Designing a minibinder for a YdeI/OmpD-associated protein

The site is crowded with lysine and arginine, interspersed with a few aromatic rings. A binder must accommodate these flexible, positively charged side chains while repaying the cost of taking them out of water. The target is a YdeI/OmpD-associated family protein from an unclassified Zunongwangia, possibly just one domain of it, and the binder has 93 residues. All structures and binding changes here come from computation, not measurement.

Target sequence: MLKYVAEATANQKLGAIVKPEISKQLILPPELKDLFKKDEELKKDFAKLPDCKQREYGEYIIEAKKESTKQRRLEKIIPLIKKGVGLNDHYRKT

Starting binder: SLAETMRKLIKRLRRVVDAKENGFSDEVIFDLVDDFLDELDDAEDEGYEIIAEYSGDDAPKNWLKMWEKANEKEKKKFAEKIVKLGKKMIAAQ

Computed backbone of the complex, before any changes:
Amino acid sequence: MLKYVAEATANQKLGAIVKPEISKQLILPPELKDLFKKDEELKKDFAKLPDCKQREYGEYIIEAKKESTKQRRLEKIIPLIKKGVGLNDHYRKT
Amino acid sequence: SLAETMRKLIKRLRRVVDAKENGFSDEVIFDLVDDFLDELDDAEDEGYEIIAEYSGDDAPKNWLKMWEKANEKEKKKFAEKIVKLGKKMIAAQ
């Protein structure tokens, strides 16, 4: 009884610790939202990506300070999204 | 901050150096150099001052425009320069 309860409690705490990212909302930068309004096919390709890859792309745009940098990054990520890959997958040999 | 700018530049340069040392294609290496130059341009004067000190080049702010106009042979030569720069900056840390 006590051993059973302790194990269930530990699993519950580990699950809660492991899942802080589940409560974290993916926030798309306005520039990416605007791009998707103009290109519905691209929006669908993006939505197919795992959440971690969607976050990589969003953060890449947000991290840019200059508007010109944001635009260059948007142009760069379009073909990557269409390929179904993440931002950093392209430098792996396989 | 200066430390954050240095961290972002070194992060990009380490990827270039690692790709070159691990035998990645020119296509991959060029994409990583492009990422470094993109980050450098976004950092503006703070980044240019850091890079000028380590590279010995007075005008790193012109590198992105030069890179965008460069042909494949010119990009390959410049990438070799960036690998050397990256090794120097990483070793200084």

The binder's second helix faces the target's helical Tyr60, Arg72, Arg73 and Lys76. Its far end meets the target loop holding Lys65 and Lys66, while its near end lies by target His90 and Tyr91. Every mutation is in the binder and is judged against the working design, the best so far, which is initially the starting sequence.

Round 1. D35Q + E44Y leaves predicted binding about the same. Binder Asp35 hydrogen-bonds to target Tyr60 and pairs with Lys76, whereas glutamine only brushes them. Tyrosine at 44 loosens contact with target Lys66. Binder Asp31 picks up Lys76, so neighbouring acids may be covering for one another. The working design is unchanged.

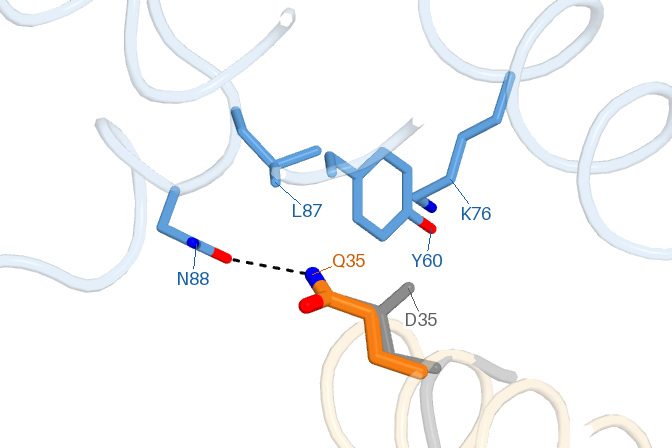
D35Q beside target Tyr60, Lys76 and Asn88, with the old side chain gray, the new one orange and target residues blue. Each close-up shows one of several predicted models, with close polar atoms joined by dashes; the text goes by what most predictions agree on, which may be fewer bonds.

Round 2. R12Q + R15Q also makes little predicted difference and is not kept. Binder Arg12 sits near the like charge of target Arg73, and binder Arg15 hydrogen-bonds to target Asn88. Neither glutamine holds a steady contact. Relieved repulsion may offset the lost bond, or both may matter little.

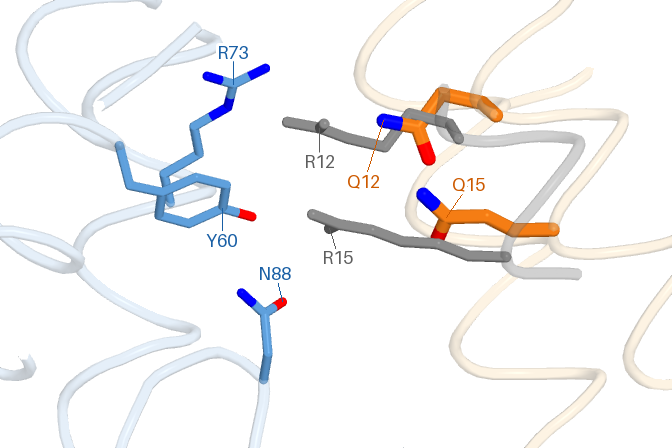
R12Q and R15Q with target Tyr60, Arg73 and Asn88.

Round 3. D41W + E68Q is predicted to diminish binding and is dropped. Binder Asp41 forms salt bridges with target Lys66 and Arg72. Tryptophan rests against both and hydrogen-bonds to target Ser68, while binder position 68 only grazes Arg72 before and after. Packing may be a poor exchange for charge pairing, though both mutations remove an acid.

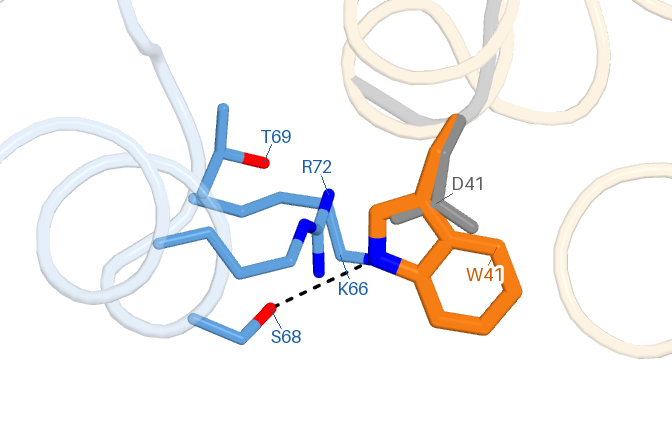
D41W among target Lys66, Ser68, Thr69 and Arg72.

Round 4. D31Y + D38K is predicted to diminish binding greatly and is discarded. The complex has no reliable placement, so the new contacts are unknown. In the working design, Asp31 lies against target His90 and Asp38 bridges target Arg72 and Arg73. Lysine between those arginines would plausibly be repelled, but the tyrosine may contribute too.

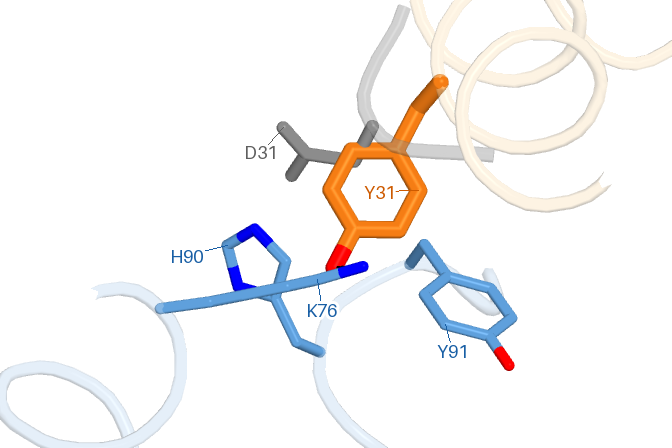
D31Y with target Lys76, His90 and Tyr91.

Round 5. With D31E + D35V, predicted binding holds level and nothing is carried forward. Valine gives up binder Asp35's bonds to target Tyr60 and Lys76, while the longer Glu31 trades packing on target His90 for a salt bridge to Lys76. As in round 1, the lysine finds another acid, which may explain the tolerance.

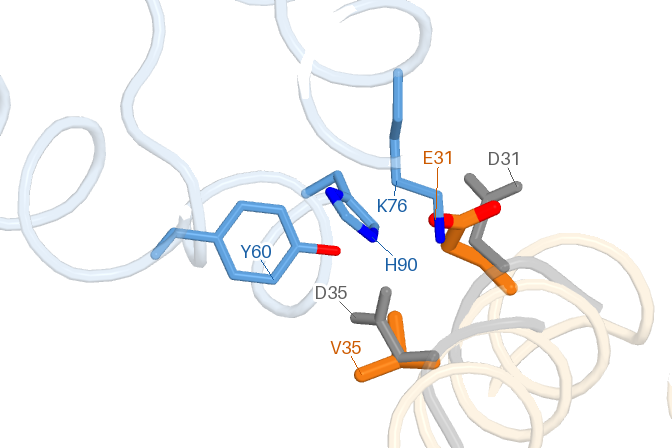
D31E and D35V near target Tyr60, Lys76 and His90.

Round 6. R12F + V28L is predicted to diminish binding sharply and is set aside. Phenylalanine removes the like charge near target Arg73 but scarcely reaches that residue. Leucine settles against target His90, which valine only skims. These apparently harmless changes do not explain the loss.

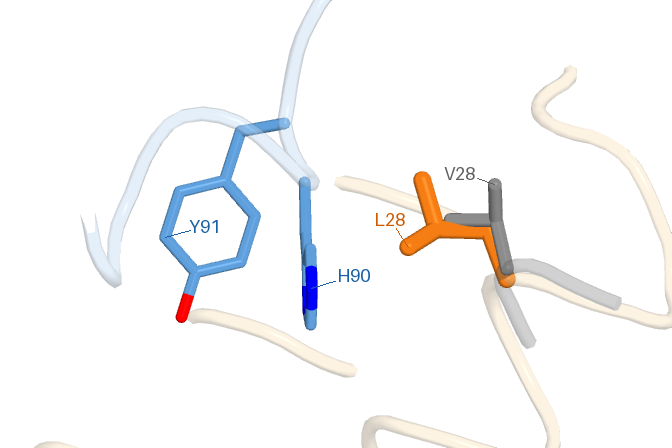
V28L beside target His90 and Tyr91.

Round 7. R12D + E44K has no clear effect on predicted binding and is not adopted. Binder Asp12 finds no lasting partner despite the nearby target Arg73, and binder Arg15 loses its bond to target Asn88. Lysine at 44 packs against target Lys66 as glutamate does. Reversing both charges changes little, suggesting that these positions are peripheral.

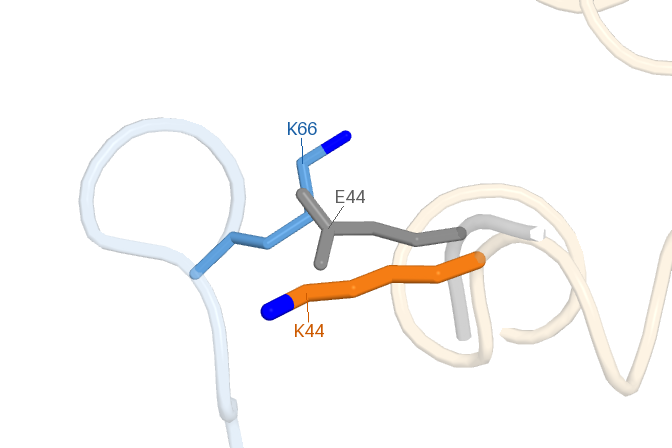
E44K next to target Lys66.

Round 8. R12Y + E44F is predicted to diminish binding, so the working design stands. Tyrosine at 12 leaves target Arg73 without gaining a steady contact, and phenylalanine at 44 keeps the packing on target Lys66. Elsewhere, binder Asp34 loses its salt bridge to target Lys76, a possible source of the decline.

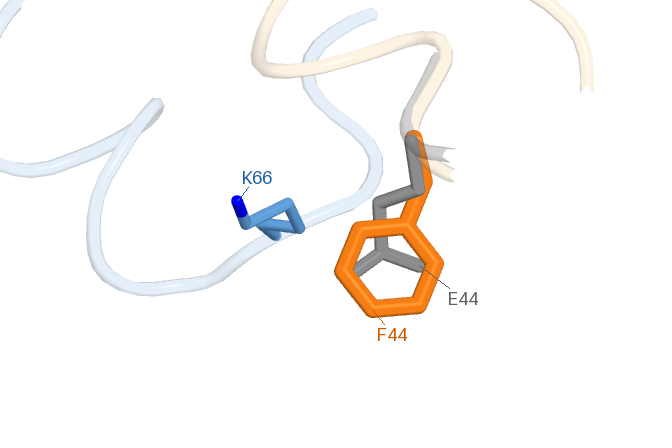
E44F next to target Lys66.

Round 9. For R12Y + E44W, the model predicts greatly diminished binding, and the pair is dropped. Binder Tyr12 again has no stable partner, tryptophan lies against target Lys66, and binder Arg15 releases target Asn88. Only position 44 differs from round 8, so tryptophan appears less suitable than phenylalanine here, although their similar contacts do not show why.

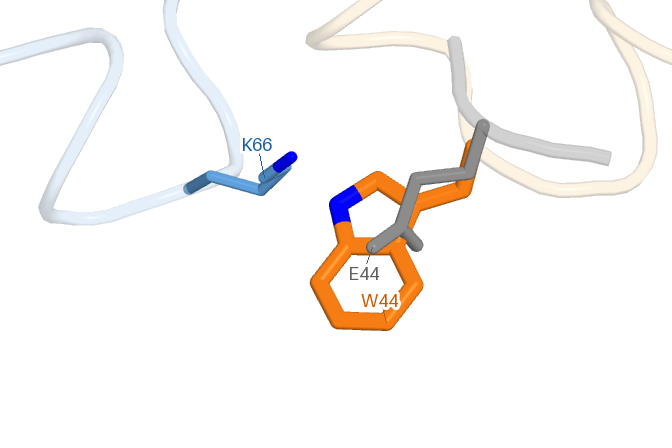
E44W next to target Lys66.

Round 10. D31M + A43R is predicted to boost binding and becomes the working design. Methionine packs on target His90 as aspartate does, but its flexible, nonpolar chain may cover the ring without the cost of burying a charge. Arginine at 43 approaches the like charge of target Lys65, where alanine makes no steady contact, and binder Asp35 loses its bridge to target Lys76. Methionine is the more plausible contributor, but neither mutation is tested alone.

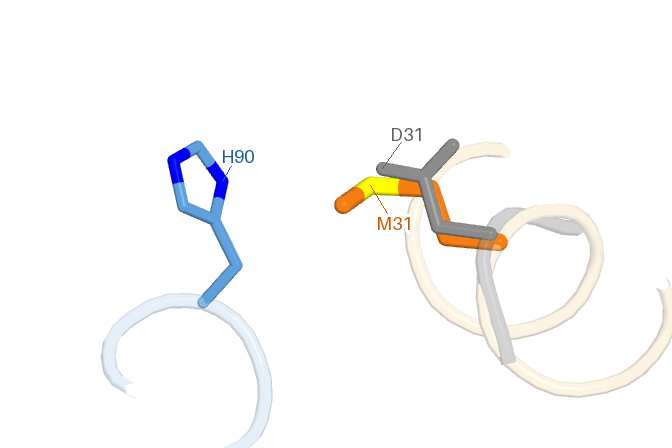
D31M against target His90.

Round 11. D38I + E44R is predicted to diminish binding severely and is not kept. Isoleucine still packs on target Arg72 but forfeits binder Asp38's salt bridges to Arg72 and Arg73. Arginine at 44 adds positive charge beside target Lys66. Binder Asp35 regains target Tyr60 and Lys76, to no avail. Since lysine at 44 is tolerated in round 7, suspicion falls more on position 38.

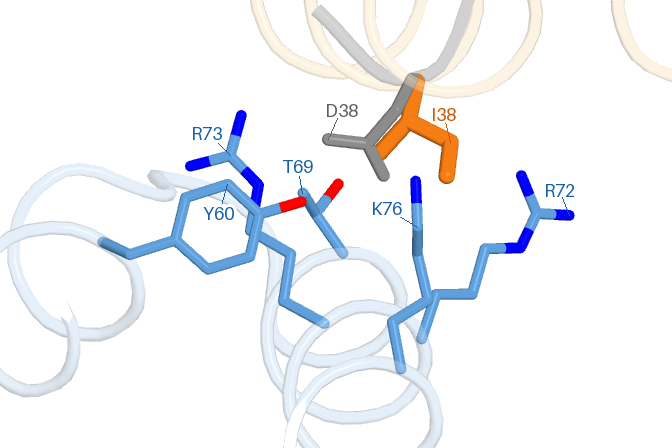
D38I among target Tyr60, Thr69, Arg72, Arg73 and Lys76.

Round 12. D35W + D38Q is likewise predicted to diminish binding greatly and is discarded. No trustworthy pose emerges, so any explanation is tentative. Glutamine removes the charge that pairs with target Arg72 and Arg73, while tryptophan adds considerable bulk where binder Asp35 lightly touches target Tyr60 and Lys76. Either could disrupt the fit.

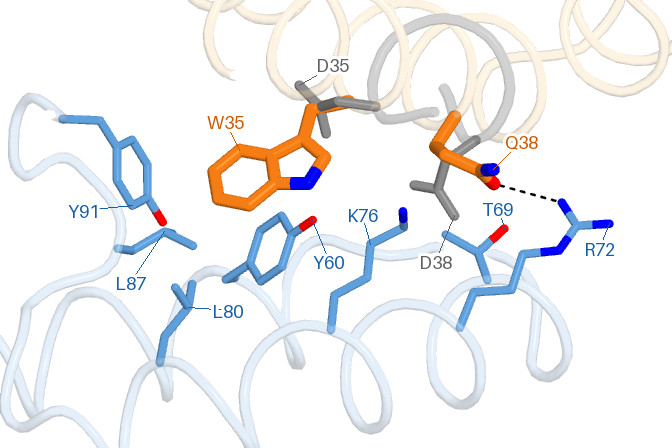
D35W and D38Q with target residues including Tyr60, Arg72, Lys76 and Tyr91.

Round 13. The model predicts that L32A + D38E boosts binding, and both mutations enter the working design. One methylene longer than aspartate, binder Glu38 keeps target Arg72 and Arg73, adds a salt bridge to Lys76, hydrogen-bonds to Tyr60 and packs on Thr69. Alanine at 32 retains leucine's packing on target Tyr91 and adds a backbone hydrogen bond to it. Binder Val28 now meets that ring too, and binder Asp35 recovers Tyr60 and Lys76. Longer reach and reduced bulk may together seat the helix better.

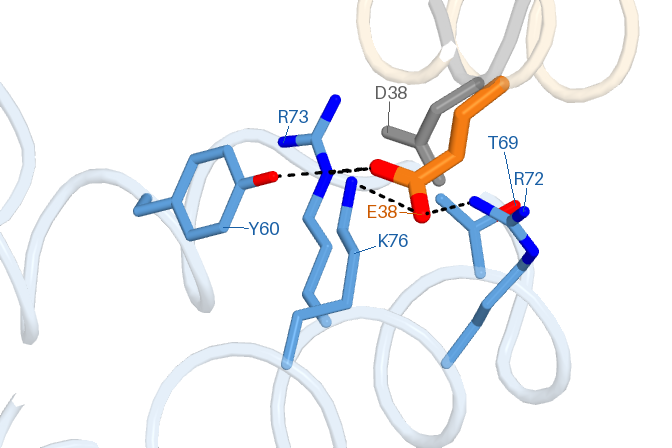
D38E among target Tyr60, Thr69, Arg72, Arg73 and Lys76.

Round 14. A32G + D41E leaves predicted binding essentially unmoved and is not retained. Glycine preserves the backbone bond to target Tyr91 but loses alanine's packing. Glutamate at 41 lets go of aspartate's bonds to target Lys66, while binder Glu44 takes over the salt bridge, perhaps compensating. Lengthening an acid does not automatically improve its contacts.

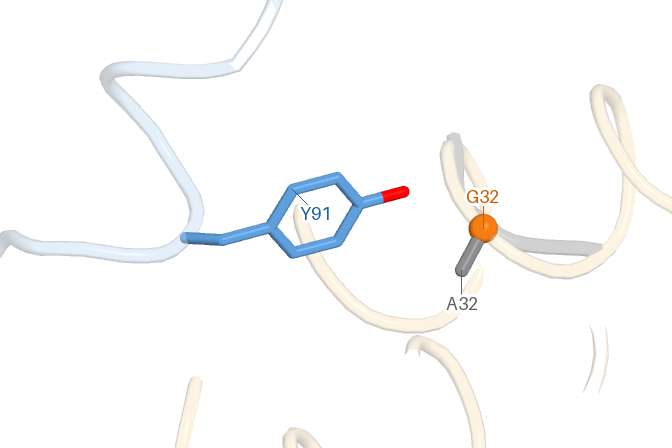
A32G beside target Tyr91.

Round 15. F24L + E44D is predicted to be roughly neutral, so the working design stays. Leucine packs on target Tyr91 and Lys93 just as phenylalanine does, suggesting that an aromatic ring is unnecessary. Aspartate at 44 adds a salt bridge to its packing on target Lys66, with no evident net benefit.

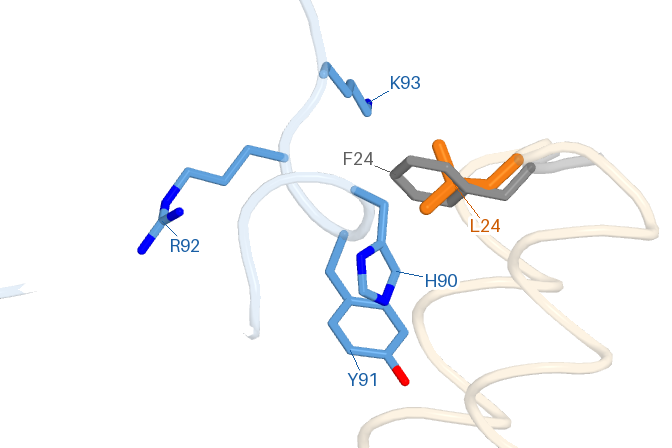
F24L with target His90, Tyr91, Arg92 and Lys93.

Round 16. D35N + E38Y is predicted to diminish binding steeply and is dropped. Asparagine trades binder Asp35's bonds to target Tyr60 and Lys76 for hydrogen bonds to Lys76 and Tyr91. Tyrosine at 38 holds only target Arg72, abandoning glutamate's wider network, and binder Asp34 loses that arginine. Neutral hydrogen bonds seem unable to replace charge pairing in this cluster.

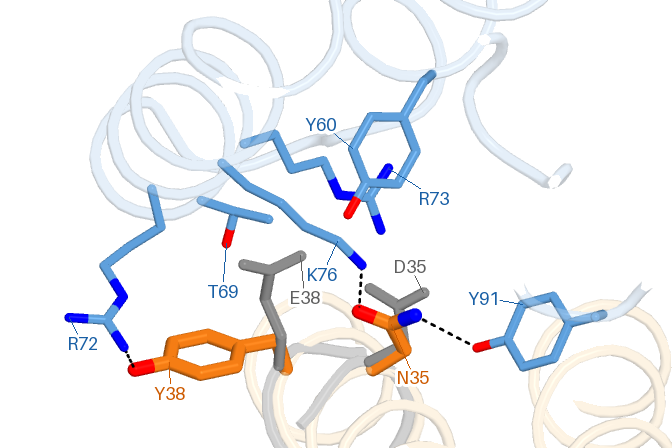
D35N and E38Y with target Tyr60, Arg72, Arg73, Lys76 and Tyr91.

Round 17. Predicted binding hardly shifts with R15M + F24L, which is not carried forward. Methionine loses arginine's hydrogen bond to target Asn88 but still lies against Tyr91. Leucine also keeps Tyr91, though this time it misses target Lys93. As in round 2, the Asn88 bond looks dispensable.

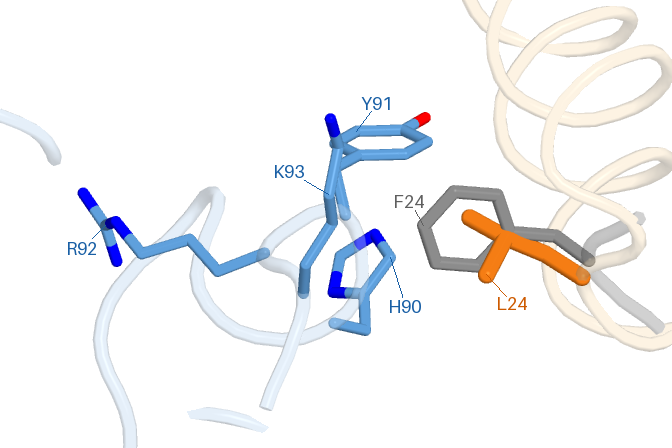
F24L near target His90, Tyr91, Arg92 and Lys93.

Round 18. D34R + E68A is predicted to diminish binding heavily and is set aside. Arginine replaces binder Asp34's bridges to target Arg72 and Lys76 with a like charge near Arg72. Alanine removes binder Glu68's bridge to that same arginine, and binder Glu38 loses Lys76. New pairings, including binder Asp41 with Arg72, apparently cannot make up for the lost acids.

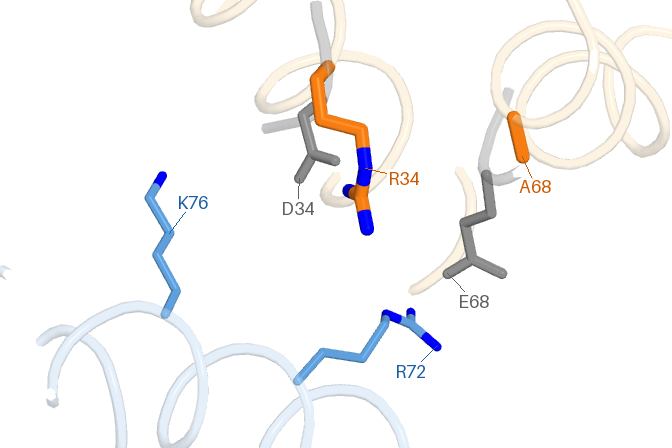
D34R and E68A with target Arg72 and Lys76.

Round 19. D34Q + E44R is also predicted to diminish binding greatly, leaving the working design in place. Glutamine loses binder Asp34's salt bridges and merely brushes target Arg72, while arginine at 44 crowds the positive charge of target Lys66. Binder Glu38 also slips from target Thr69 and Arg73. Asp34 may help hold the helix in register, but E44R accompanies a large predicted loss in round 11 too and could share the blame.

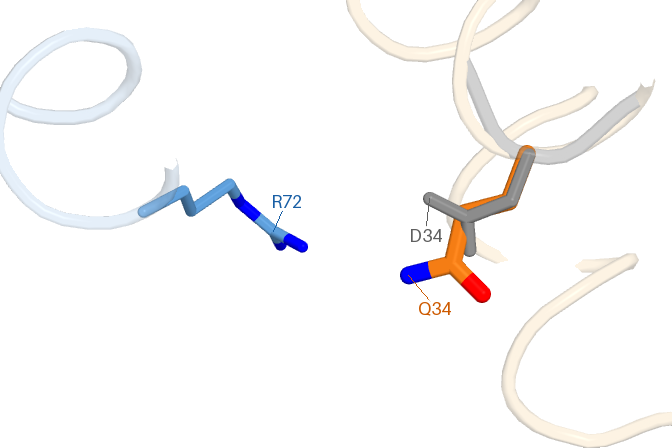
D34Q near target Arg72, with the old binder laid onto the new pose.

The best design comes from round 13 and carries D31M + L32A + D38E + A43R. It is predicted to bind far better than the start, and its interface is modelled with confidence.

Final binder: SLAETMRKLIKRLRRVVDAKENGFSDEVIFMAVDDFLEELDDREDEGYEIIAEYSGDDAPKNWLKMWEKANEKEKKKFAEKIVKLGKKMIAAQ

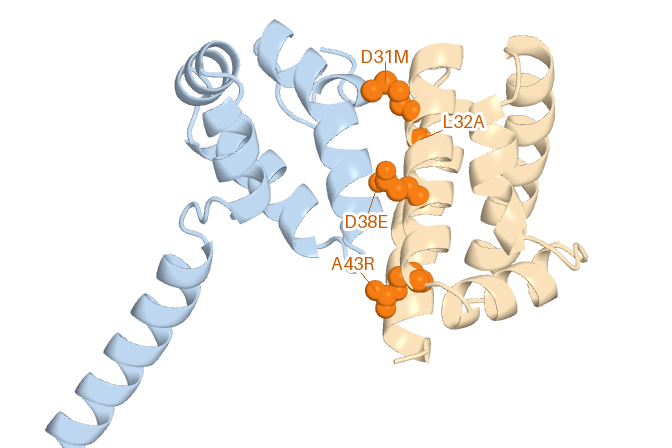
The final complex, with the target pale blue, the binder pale orange and side chains that differ from the start as orange spheres.

The predictions favor an acidic face on the binder's second helix, meeting target Arg72, Arg73 and Lys76. Glu38 is central, supported by Asp34, with Asp35, Glu39 and Glu68 around them. Asp35 can be neutralized when another acid takes over Lys76. At the far end, binder Asp41 pairs with target Lys66, and binder Asp42, never varied, hydrogen-bonds to the backbone of target Lys65 and Lys66.

Around target His90 and Tyr91, the predictions favor nonpolar binder residues: phenylalanine or leucine at 24, valine at 28, methionine at 31 and a small residue at 32. Binder Arg15 appears replaceable, and the contribution of Arg43 is unresolved.

The clearest thing to avoid is removing or reversing the negative charge at binder position 34 or 38, which accompanies a large predicted loss every time. Aromatics at 12, tryptophan at 41 or 44, and arginine at 44 also appear only in designs predicted to bind less well. Because the mutations all come in pairs, these preferences remain inferences about individual positions.